# Substitutions in a minibinder against pyrrolidone-carboxylate peptidase

The target is pyrrolidone-carboxylate peptidase from Actinomycetes.

Target sequence: MARVLMTGFAPFGGESVNPSWQAVSRVAARRADVAAVELPCEFSTSLPALRAAIEEHRPSLVVCVGQAGGRAEVTPERVAVNLIDARIPDNAGEQPVDVPVVPGGPAAYFTTLPVKACVAAIREAGVPASVSHTAGTYVCNQVFYGLMHLLPEFPGVRGGFVHVPFSPEQVAASGKAAPSLSVDRIADALEALADTAVKTTEDLVVSAGAEH

Starting binder sequence: SEELARAQRKVARNIARALEILDELDRAAEGMGEEEARERRRRAARERAAEEVDDPDAVVEFEDDAEEFYGFIRALNAGDPEIMRQLGKIRLYV

Backbone model:
């Protein structure tokens, strides 16, 4: 069974690809200890799909990955907010505004990834990275919040969210100027992040347990 | 209750906005020393407080860095009675 579950998203917003899924599937092709799952970019179905993937694969680490256009770096996310405030519809045509991800849930969840160590490891692998303070308020943040909300049901499982830039192919096809990073470099970053997170799991698990 | 739910949504919006501002300030601070970046954030927070405060008790302020704001979030998540009483009044001044 795979030790790490990575998820990416289906294309959305008129795009034909999503670098998060491309990179995640490339990591899984490189190594047998990573299972890859593509999530729908849909508010109603993305979290049920995530739960089903965790139940199927029984990982010790979950890394959800999404696209963040305009960012030049791979950015592990520090915190998820209990808010959906969508500027565009999702792939099913839903556009929730100013509603909670989980009614009655806490205002925010912190990642259980060791984000500072992860950024250092990604940079050591030659890939630009930094810690992000905001995952936005769209499907990506919803999945991040929802992941952290459900993980207590799976004792010992840790996780978090990583945003990745556009690929050069996406930027070229769009005709717009934007920063980009090749799918291979994004995959390198995700591998470095996962290896680092696995190495620090025991210390972080103790700390996360005490925060409950 | 509906009143508590509305307050919780307001807190979530304010946290989301504060996190966006912290990201923007980190990008603006690229290339600065850590002390210079902290001083810039303190100055901006003082300027916002001078512009916006009609009721100073309605505002939770911090000046130092993202870690102070994360400490506030952790206290809120833990149900700190003082923070819970102020639901819906939180603003970030950075």
């Amino acid at each position: 069974m795979a030790r790490v579950l990575m998820t990416g998203f289906a294309p959305f917003g008129g795009e034909s690809v999503n670098p998060s899924w491309q990179a995640v599937s490339r990591v899984a092709a490189r190594r047998a200890d990573v299972a890859a799952v593509e999530l729908p970019c849909e508010f109603s179905t993305s979290l049920p799909a995530l739960r089903a993937a965790i139940e199927e694969h029984r990982p010790s680490l979950v890394v959800c990955v999404g696209q963040a256009g305009g960012r030049a770096e791979v950015t592990p996310e520090r915190v998820a907010v209990n808010l959906i405030d969508a500027r565009i519809p999702d792939n099913a045509g839903e556009q929730p505004v100013d509603v909670p991800v989980v009614p009655g849930g806490p205002a925010a969840y912190f990642t259980t990834l060791p984000v500072k160590a992860c950024v250092a490891a990604i940079r050591e692998a030659g890939v630009p990275a930094s810690v992000s303070h905001t995952a936005g308020t769209y499907v990506c943040n919803q999945v991040f919040y929802g992941l952290m909300h459900l993980l207590p049901e799976f004792p010992g499982v840790r996780g978090g969210f990583v945003h990745v830039p556009f690929s050069p192919e996406q930027v070229a096809a769009s005709g717009k100027a934007a920063p980009s990073l090749s799918v291979d470099r994004i995959a390198d970053a995700l591998e470095a992040l996962a290896d680092t997170a696995v190495k620090t799991t025991e210390d972080l698990v103790v700390s996360a347990g005490a925060e409950h | 209750s509906e009143e508590l739910a509305r307050a919780q949504r307001k807190v979530a919006r304010n946290i989301a906005r504060a996190l966006e501002i912290l990201d923007e300030l980190d990008r603006a601070a690229e290339g600065m020393g850590e002390e210079e970046a902290r001083e810039r954030r303190r100055r901006a927070a003082r300027e916002r407080a001078a512009e916006e405060v009609d009721d100073p008790d309605a505002v939770v302020e911090f000046e130092d860095d993202a870690e102070e704001f994360y400490g506030f979030i952790r206290a809120l998540n833990a149900g700190d009675p003082e923070i819970m009483r102020q639901l819906g009044k939180i603003r970030l001044y950075v």

All structures and binding outcomes described here are computed predictions, not measurements.

1. The starting design, the first parent, receives Arg13 to Asp, Asp23 to Asn and Tyr70 to Glu. Arg13 touches target Leu83 and forms a salt bridge with target Asp98, while Asp23 hydrogen-bonds to the backbone of target His133. Tyr70 lies against target Arg78 and Phe110 and also hydrogen-bonds to His133. The variant is far inferior by the score and is discarded. It has no reliable docked structure, but placing an acid beside Asp98 and removing the tyrosine ring are both plausible causes.

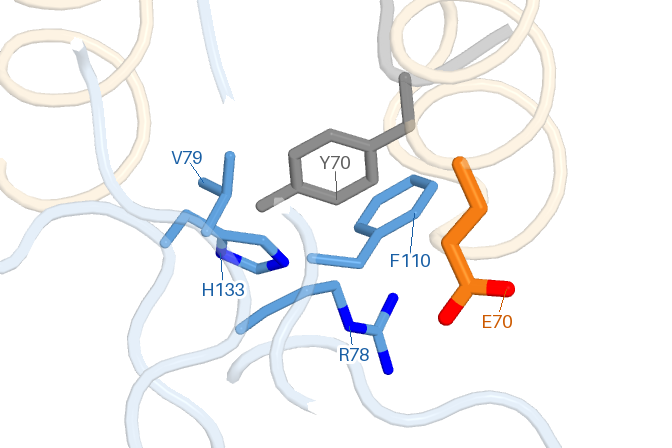
Binder Tyr70 to Glu, with the old side chain gray, the new one orange and target Arg78, Val79, Phe110 and His133 blue. The close-ups each come from a single predicted structure, whose polar contacts are dashed; the text goes by what most predictions agree on, which may be fewer bonds.

2. Leu76 to Ala and Asn77 to Arg alter the binder's third helix, where Leu76 grazes target Ala107 and Asn77 hydrogen-bonds to the backbone of target Ala108. The pair is predicted to be strongly deleterious, and the parent stays. The binder's placement becomes uncertain, perhaps because arginine is too long to reproduce a short amide's backbone bond.

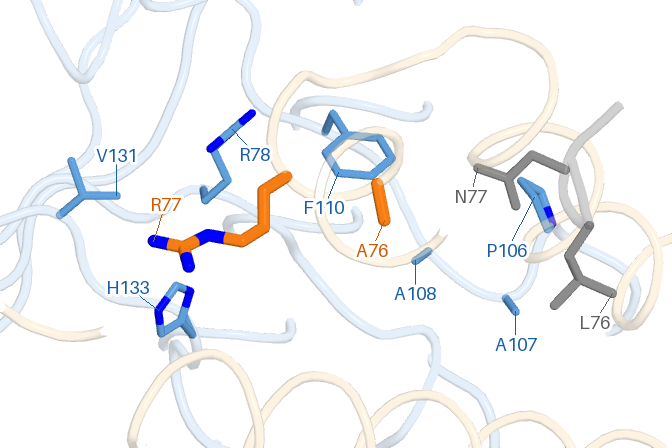
Asn77 to Arg and Leu76 to Ala, overlaid on the parent's pose near target Pro106, Ala107, Ala108 and Phe110.

3. In the binder's first helix, the substitutions are Leu19 to Ile and Leu22 to Lys. Both leucines touch target His133, and Leu19 also meets target Val79 and Thr134. The result is a much poorer predicted binder and is set aside. No convincing complex emerges. Isoleucine branches nearer the backbone and may fit this patch badly, or the patch may disfavor lysine's charge.

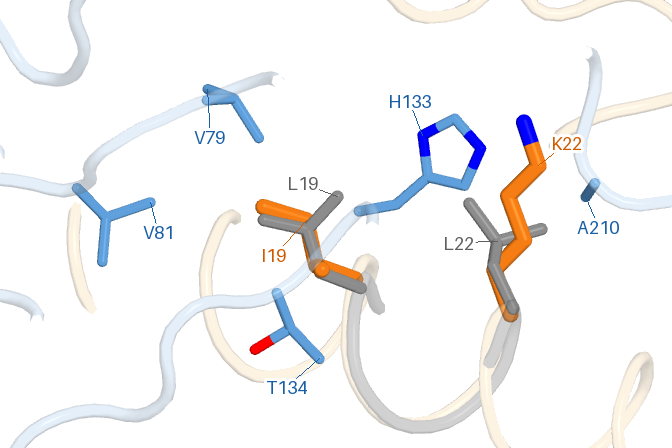
Leu19 to Ile and Leu22 to Lys beside target Val79, Val81, His133 and Thr134.

4. Asp23 to Gln and Tyr70 to Ile replace two binder residues that hydrogen-bond to target His133. This variant is inferior by the score and is not kept. Gln23 preserves the backbone bond and adds one to target Ser132. Ile70 still contacts target Arg78 and Phe110 but loses His133, while binder Leu19 loses target Thr134. Isoleucine seems to supply only part of what tyrosine's ring and hydroxyl provide.

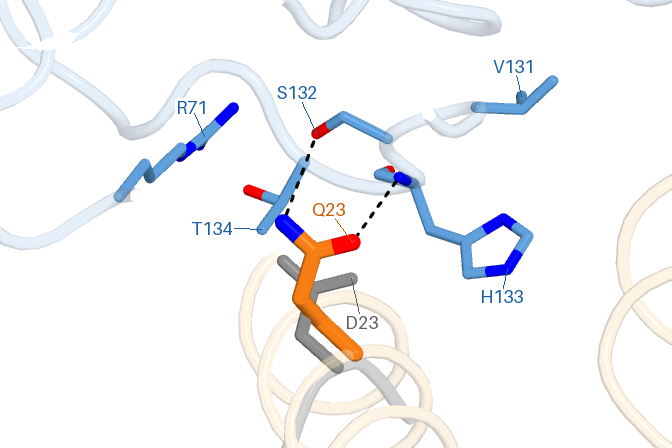
Asp23 to Gln near target Arg71, Ser132, His133 and Thr134.

5. This step pairs Leu22 to Gln with Arg74 to Ile. Leu22 rests on target His133, and Arg74 rests on target Phe110, near the like charge of target Arg78. The prediction is strongly deleterious, so neither is retained. With no dependable pose, one can only infer that lost packing at either site outweighs any relief of repulsion.

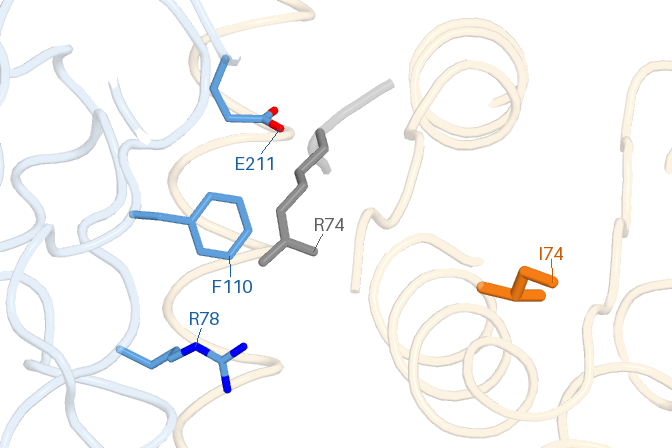
Arg74 to Ile, superimposed on the parent's pose with target Arg78, Phe110 and Glu211.

6. Ala12 to Tyr is combined with Glu67 to Asp. Ala12 lightly brushes target Val81, Asn82 and Leu83, and Glu67 forms a salt bridge with target Arg78. By the score, the parent remains far superior. The variant cannot be placed with confidence; the bulky ring may crowd the interface, or the shorter acid may sit less well beside Arg78.

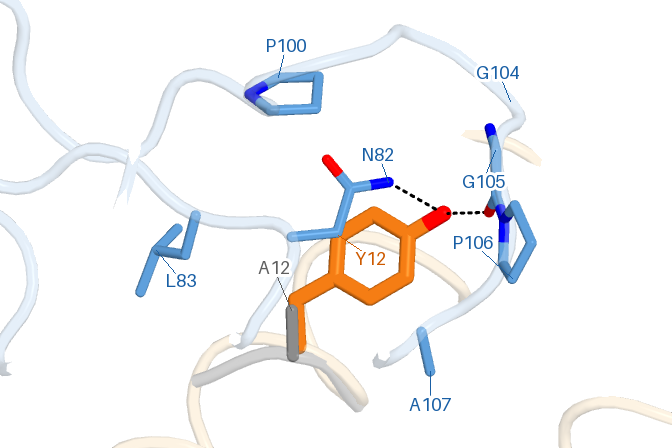
Ala12 to Tyr among target Asn82, Leu83, Pro100 and Gly105.

7. The substitutions are Arg9 to Lys and Leu22 to Tyr. Arg9 only skims target Asp98, Val99 and Pro100, whereas Leu22 sits against target His133. Together they are predicted to be neutral, and the parent is unchanged. Lys9 contacts Asp98, and Tyr22 maintains the contact with His133, suggesting that position 22 accepts another large side chain with ample nonpolar surface.

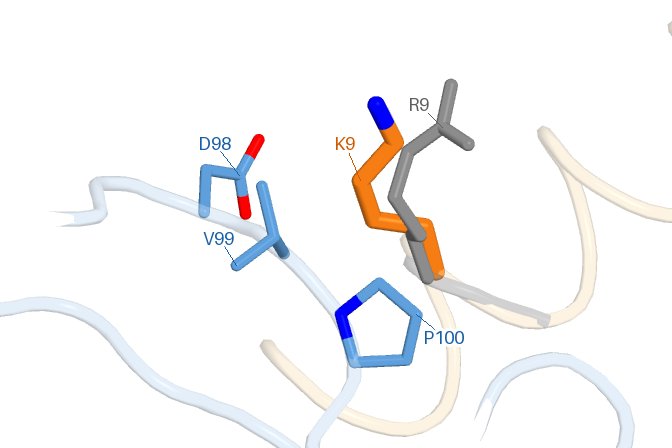
Arg9 to Lys beside target Asp98, Val99 and Pro100.

8. Leu22 to Ala, Asp23 to Phe and Ile73 to Lys are made together. Leu22 and Asp23 engage target His133, and Ile73 leans on target Phe110. The variant is far inferior by the score and is dropped. Its binding mode is unresolved, and each change has a possible cost: alanine offers less surface, phenylalanine cannot make the side-chain hydrogen bond, and lysine brings charge to a hydrophobic contact.

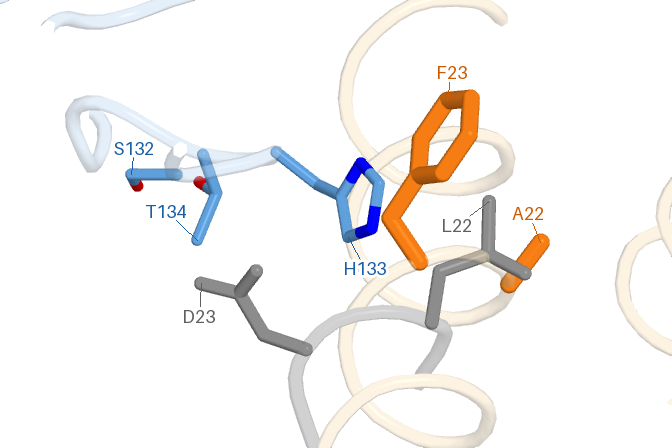
Asp23 to Phe and Leu22 to Ala, overlaid on the parent's pose with target Ser132, His133 and Thr134.

9. Leu19 to Val, Asp23 to His and Asp26 to Leu run along one face of the binder's first helix. Leu19 contacts target Val79, His133 and Thr134, and both aspartates hydrogen-bond to His133. A much poorer predicted binder results, leaving the parent in place. No clear docking is found, plausibly because packing and polar bonds around the same histidine are disturbed at once.

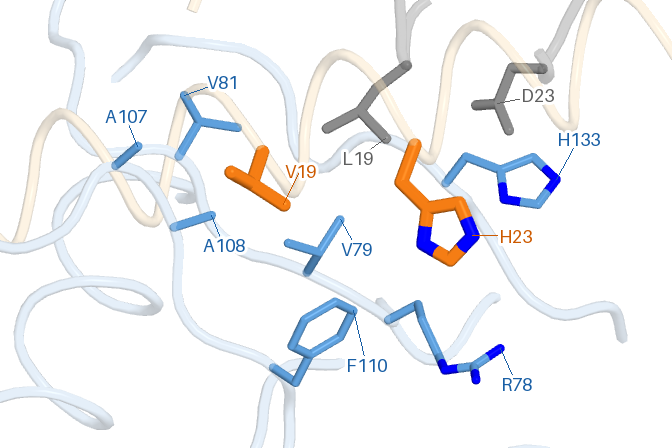
Asp23 to His and Leu19 to Val, placed on the parent's pose near target Val79, Val81, Phe110 and His133.

10. Ala12 to Arg accompanies Ile83 to Leu. Ala12 makes only glancing contact with target Val81, Asn82 and Leu83, and binder Ile83, in the fourth helix, has no lasting partner on the target. The combination is predicted to be strongly deleterious and is rejected. The complex is too uncertain for contacts to explain the loss or assign it to either substitution.

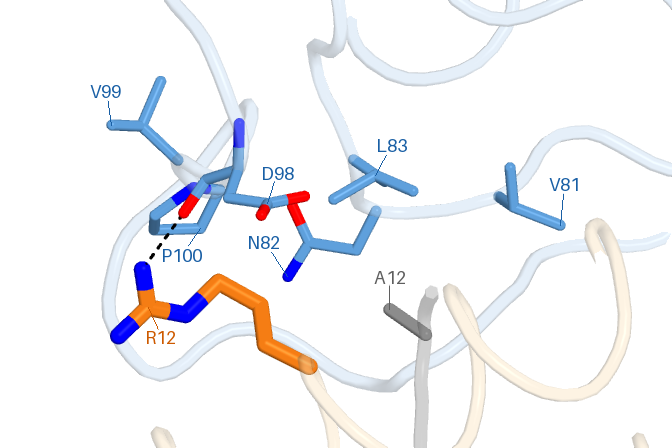
Ala12 to Arg near target Val81, Asn82, Leu83 and Asp98.

11. This step makes Ala12 to Gln, Leu22 to Gln and Glu67 to Arg. Ala12 lies at the edge of target Asn82, Leu22 touches target His133, and Glu67 pairs with target Arg78. The parent is far superior by the score and is kept. The variant has no trustworthy pose. Charge reversal at position 67 may repel Arg78, and Gln22 is also suspect, since it appeared in step 5.

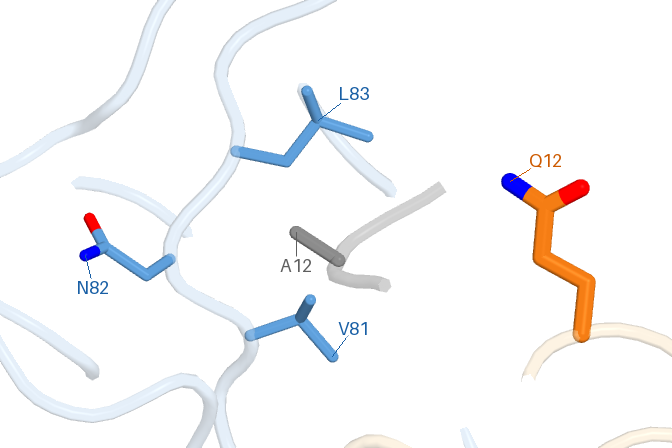
Ala12 to Gln, superimposed on the parent's pose beside target Val81, Asn82 and Leu83.

12. Ala12 to Arg, Asp23 to Asn and Gln86 to Asn are combined. Ala12 grazes target Asn82 and its neighbors, Asp23 bonds to the backbone of target His133 and touches target Thr134, and Gln86 makes no consistent contact. The set is predicted to be beneficial, and the variant becomes the parent. Arg12 lies against Asn82 and hydrogen-bonds to the backbone of target Gly105. Asn23 keeps the His133 bond and adds one to target Ser132. These bonds may outweigh the lost packing between position 23 and Thr134 and between binder Arg13 and target Leu83. Because Asn23 and Arg12 are tolerated here, the losses in steps 1 and 10 probably depend on their companion substitutions.

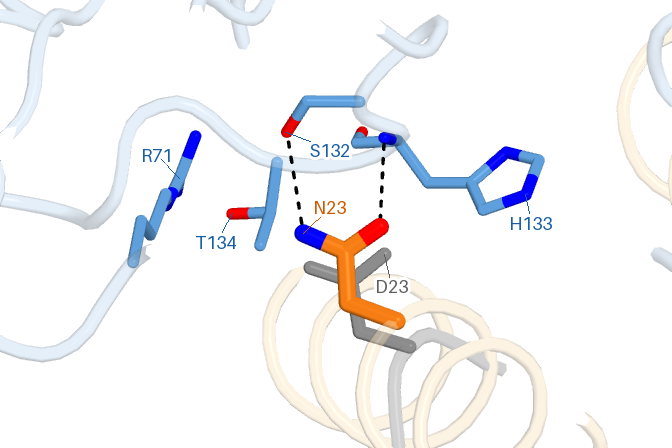
Asp23 to Asn with target Arg71, Ser132, His133 and Thr134.

13. The new parent receives Ala37 to Asn, Tyr70 to Glu and Ile73 to Leu. Ala37, in the second helix, has no regular target contact; Tyr70 and Ile73 both meet target Phe110. The variant is a far poorer predicted binder and is discarded. Its position on the target is undefined. Glu70 recurs from step 1, suggesting that an acid cannot replace the aromatic ring, even near target Arg78.

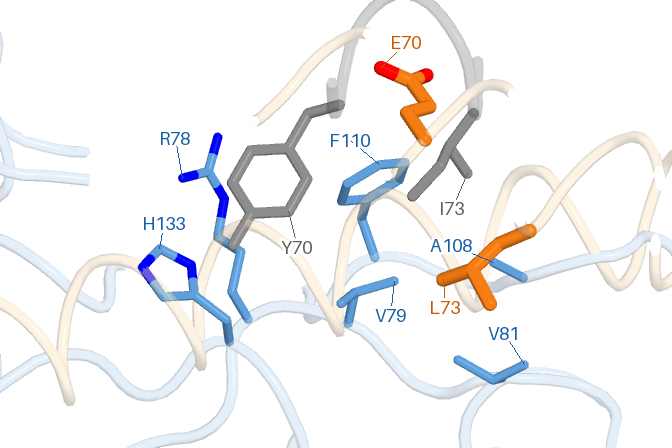
Tyr70 to Glu and Ile73 to Leu, overlaid on the parent's pose near target Arg78, Phe110 and His133.

14. Arg12 to Lys and Asp26 to Pro replace binder residues that hydrogen-bond to the target's Gly105 backbone and His133, respectively. The predicted effect is strongly deleterious, and the parent stands. No reliable complex is obtained. Proline probably distorts the first helix as well as removing a bond, although lysine may also fail to reach Gly105.

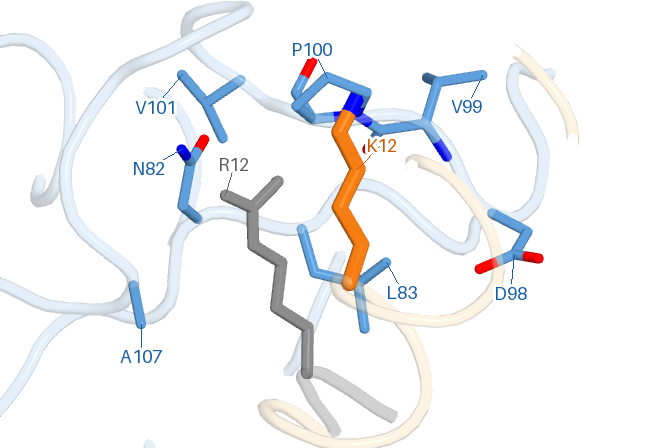
Arg12 to Lys, placed on the parent's pose with target Asn82, Leu83, Asp98 and Pro100.

15. Leu22 to Met and Leu25 to Gln both fall in the binder's first helix. Leu22 touches target His133, while Leu25 has no persistent target partner. Superior by the score, this variant becomes the parent. Met22 still touches His133 and Gln25 gains no partner, so the contacts do not explain the gain. Flexible, nonpolar methionine may fit the histidine ring more closely, but its effect is not isolated.

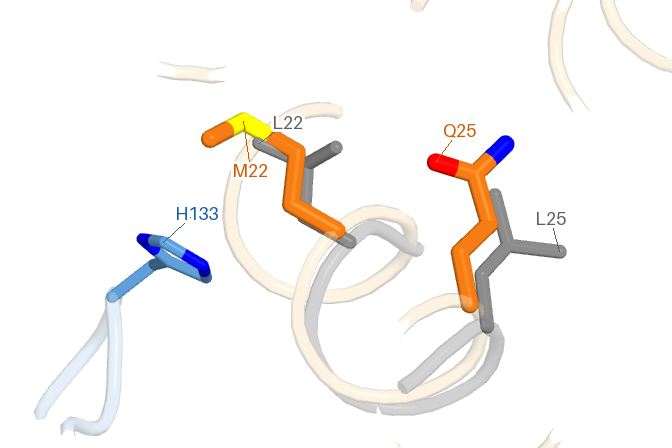
Leu22 to Met and Leu25 to Gln with target His133.

16. Asn14 to Gln, in the binder's first helix, is paired with Glu63 to Phe, in its strand. Neither original residue holds a contact with the target. The result is a better predicted binder, and both substitutions are carried forward. The new residues make no stable target contact either, so any effect is presumably indirect, perhaps through the binder's fold.

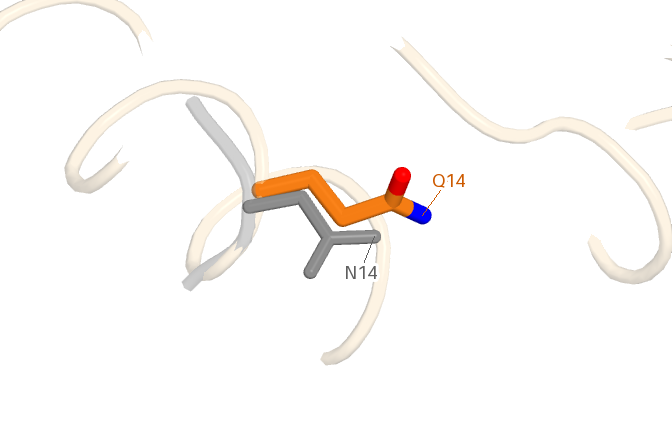
Asn14 to Gln, with no target residue near enough to be drawn.

17. The substitutions are Arg9 to Val and Arg12 to Val. In this parent, Arg9 forms a salt bridge with target Asp98, and Arg12 engages target Asn82 and Gly105. The pair is predicted to be neutral and is not adopted. Val9 touches Asp98, and Val12 touches Asn82 and target Ala107. Binder Gln8 now bonds to the Gly105 backbone, and binder Arg13 gains a salt bridge with target Asp85, so neighbors appear to compensate for the missing arginines.

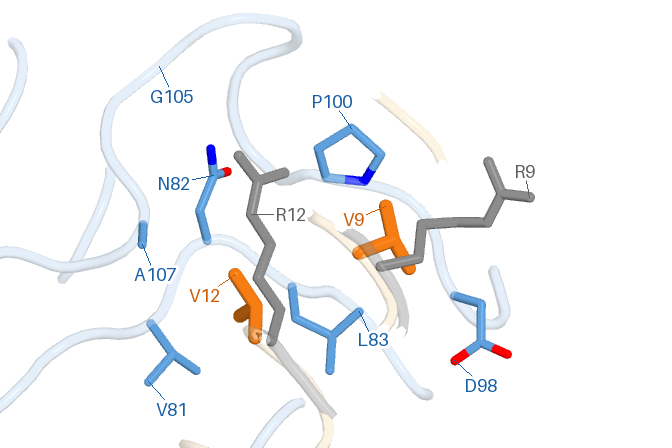
Arg12 to Val and Arg9 to Val near target Asn82, Asp98, Gly105 and Ala107.

18. Ile15 to Leu, Ala29 to Thr and Glu67 to Ile are made together. Ile15 rests on target Val81, Ala29 has no sustained target contact, and Glu67 pairs with target Arg78. The variant is about level by the score, so the parent is retained. Leu15 only brushes Val81 and target Ala107, and neither Thr29 nor Ile67 engages the target. Binder Glu30 no longer lies close to target Glu73, and this relief of repulsion may offset the lost salt bridge. Losing that bridge is therefore unlikely to explain steps 6 and 11 by itself.

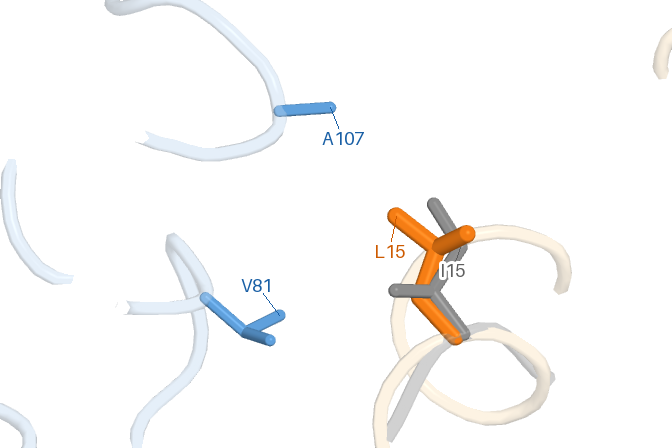
Ile15 to Leu beside target Val81 and Ala107.

The best design overall comes from step 16 and is far superior to the start by the score, with a confidently predicted interface. It carries Ala12 to Arg, Asn14 to Gln, Leu22 to Met, Asp23 to Asn, Leu25 to Gln, Glu63 to Phe and Gln86 to Asn.

Final binder sequence: SEELARAQRKVRRQIARALEIMNEQDRAAEGMGEEEARERRRRAARERAAEEVDDPDAVVEFFDDAEEFYGFIRALNAGDPEIMRNLGKIRLYV

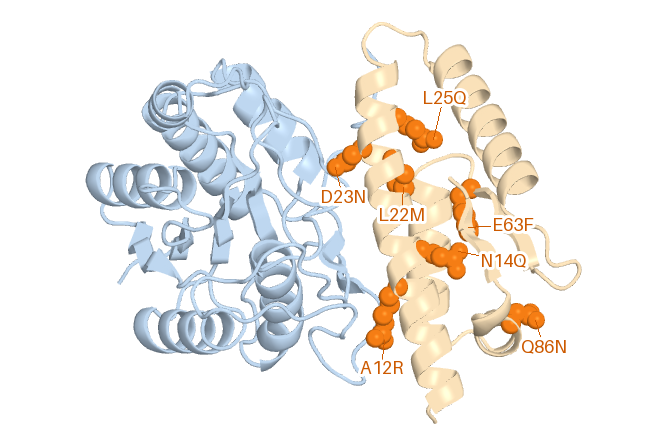
The final complex, with the target pale blue, the binder pale orange and side chains that differ from the start as orange spheres.

Since every step changes several residues, preferences at single positions remain inferences. The predictions favor a binder whose first helix surrounds target His133 with nonpolar packing and hydrogen bonds: leucine at 19, a large, mostly nonpolar residue such as methionine at 22, asparagine at 23 and aspartate at 26. On the third helix, they favor aromatic Tyr70, hydrophobic Ile73 and the long chain of Arg74 against target Phe110, with the short amide of Asn77 bonding to the target backbone at Ala107 and Ala108.

Binder arginines 9, 12 and 13 add polar contacts around target Asp98 and Gly105, although valines are tolerated at 9 and 12, and the Glu67 salt bridge appears dispensable. The predictions disfavor combinations that remove the ring at binder position 70, put alanine, lysine or glutamine at 22, put isoleucine or valine at 19, or introduce charge at 73 or 77. They also argue against proline in the first helix and against charge reversals opposite target Asp98 or Arg78.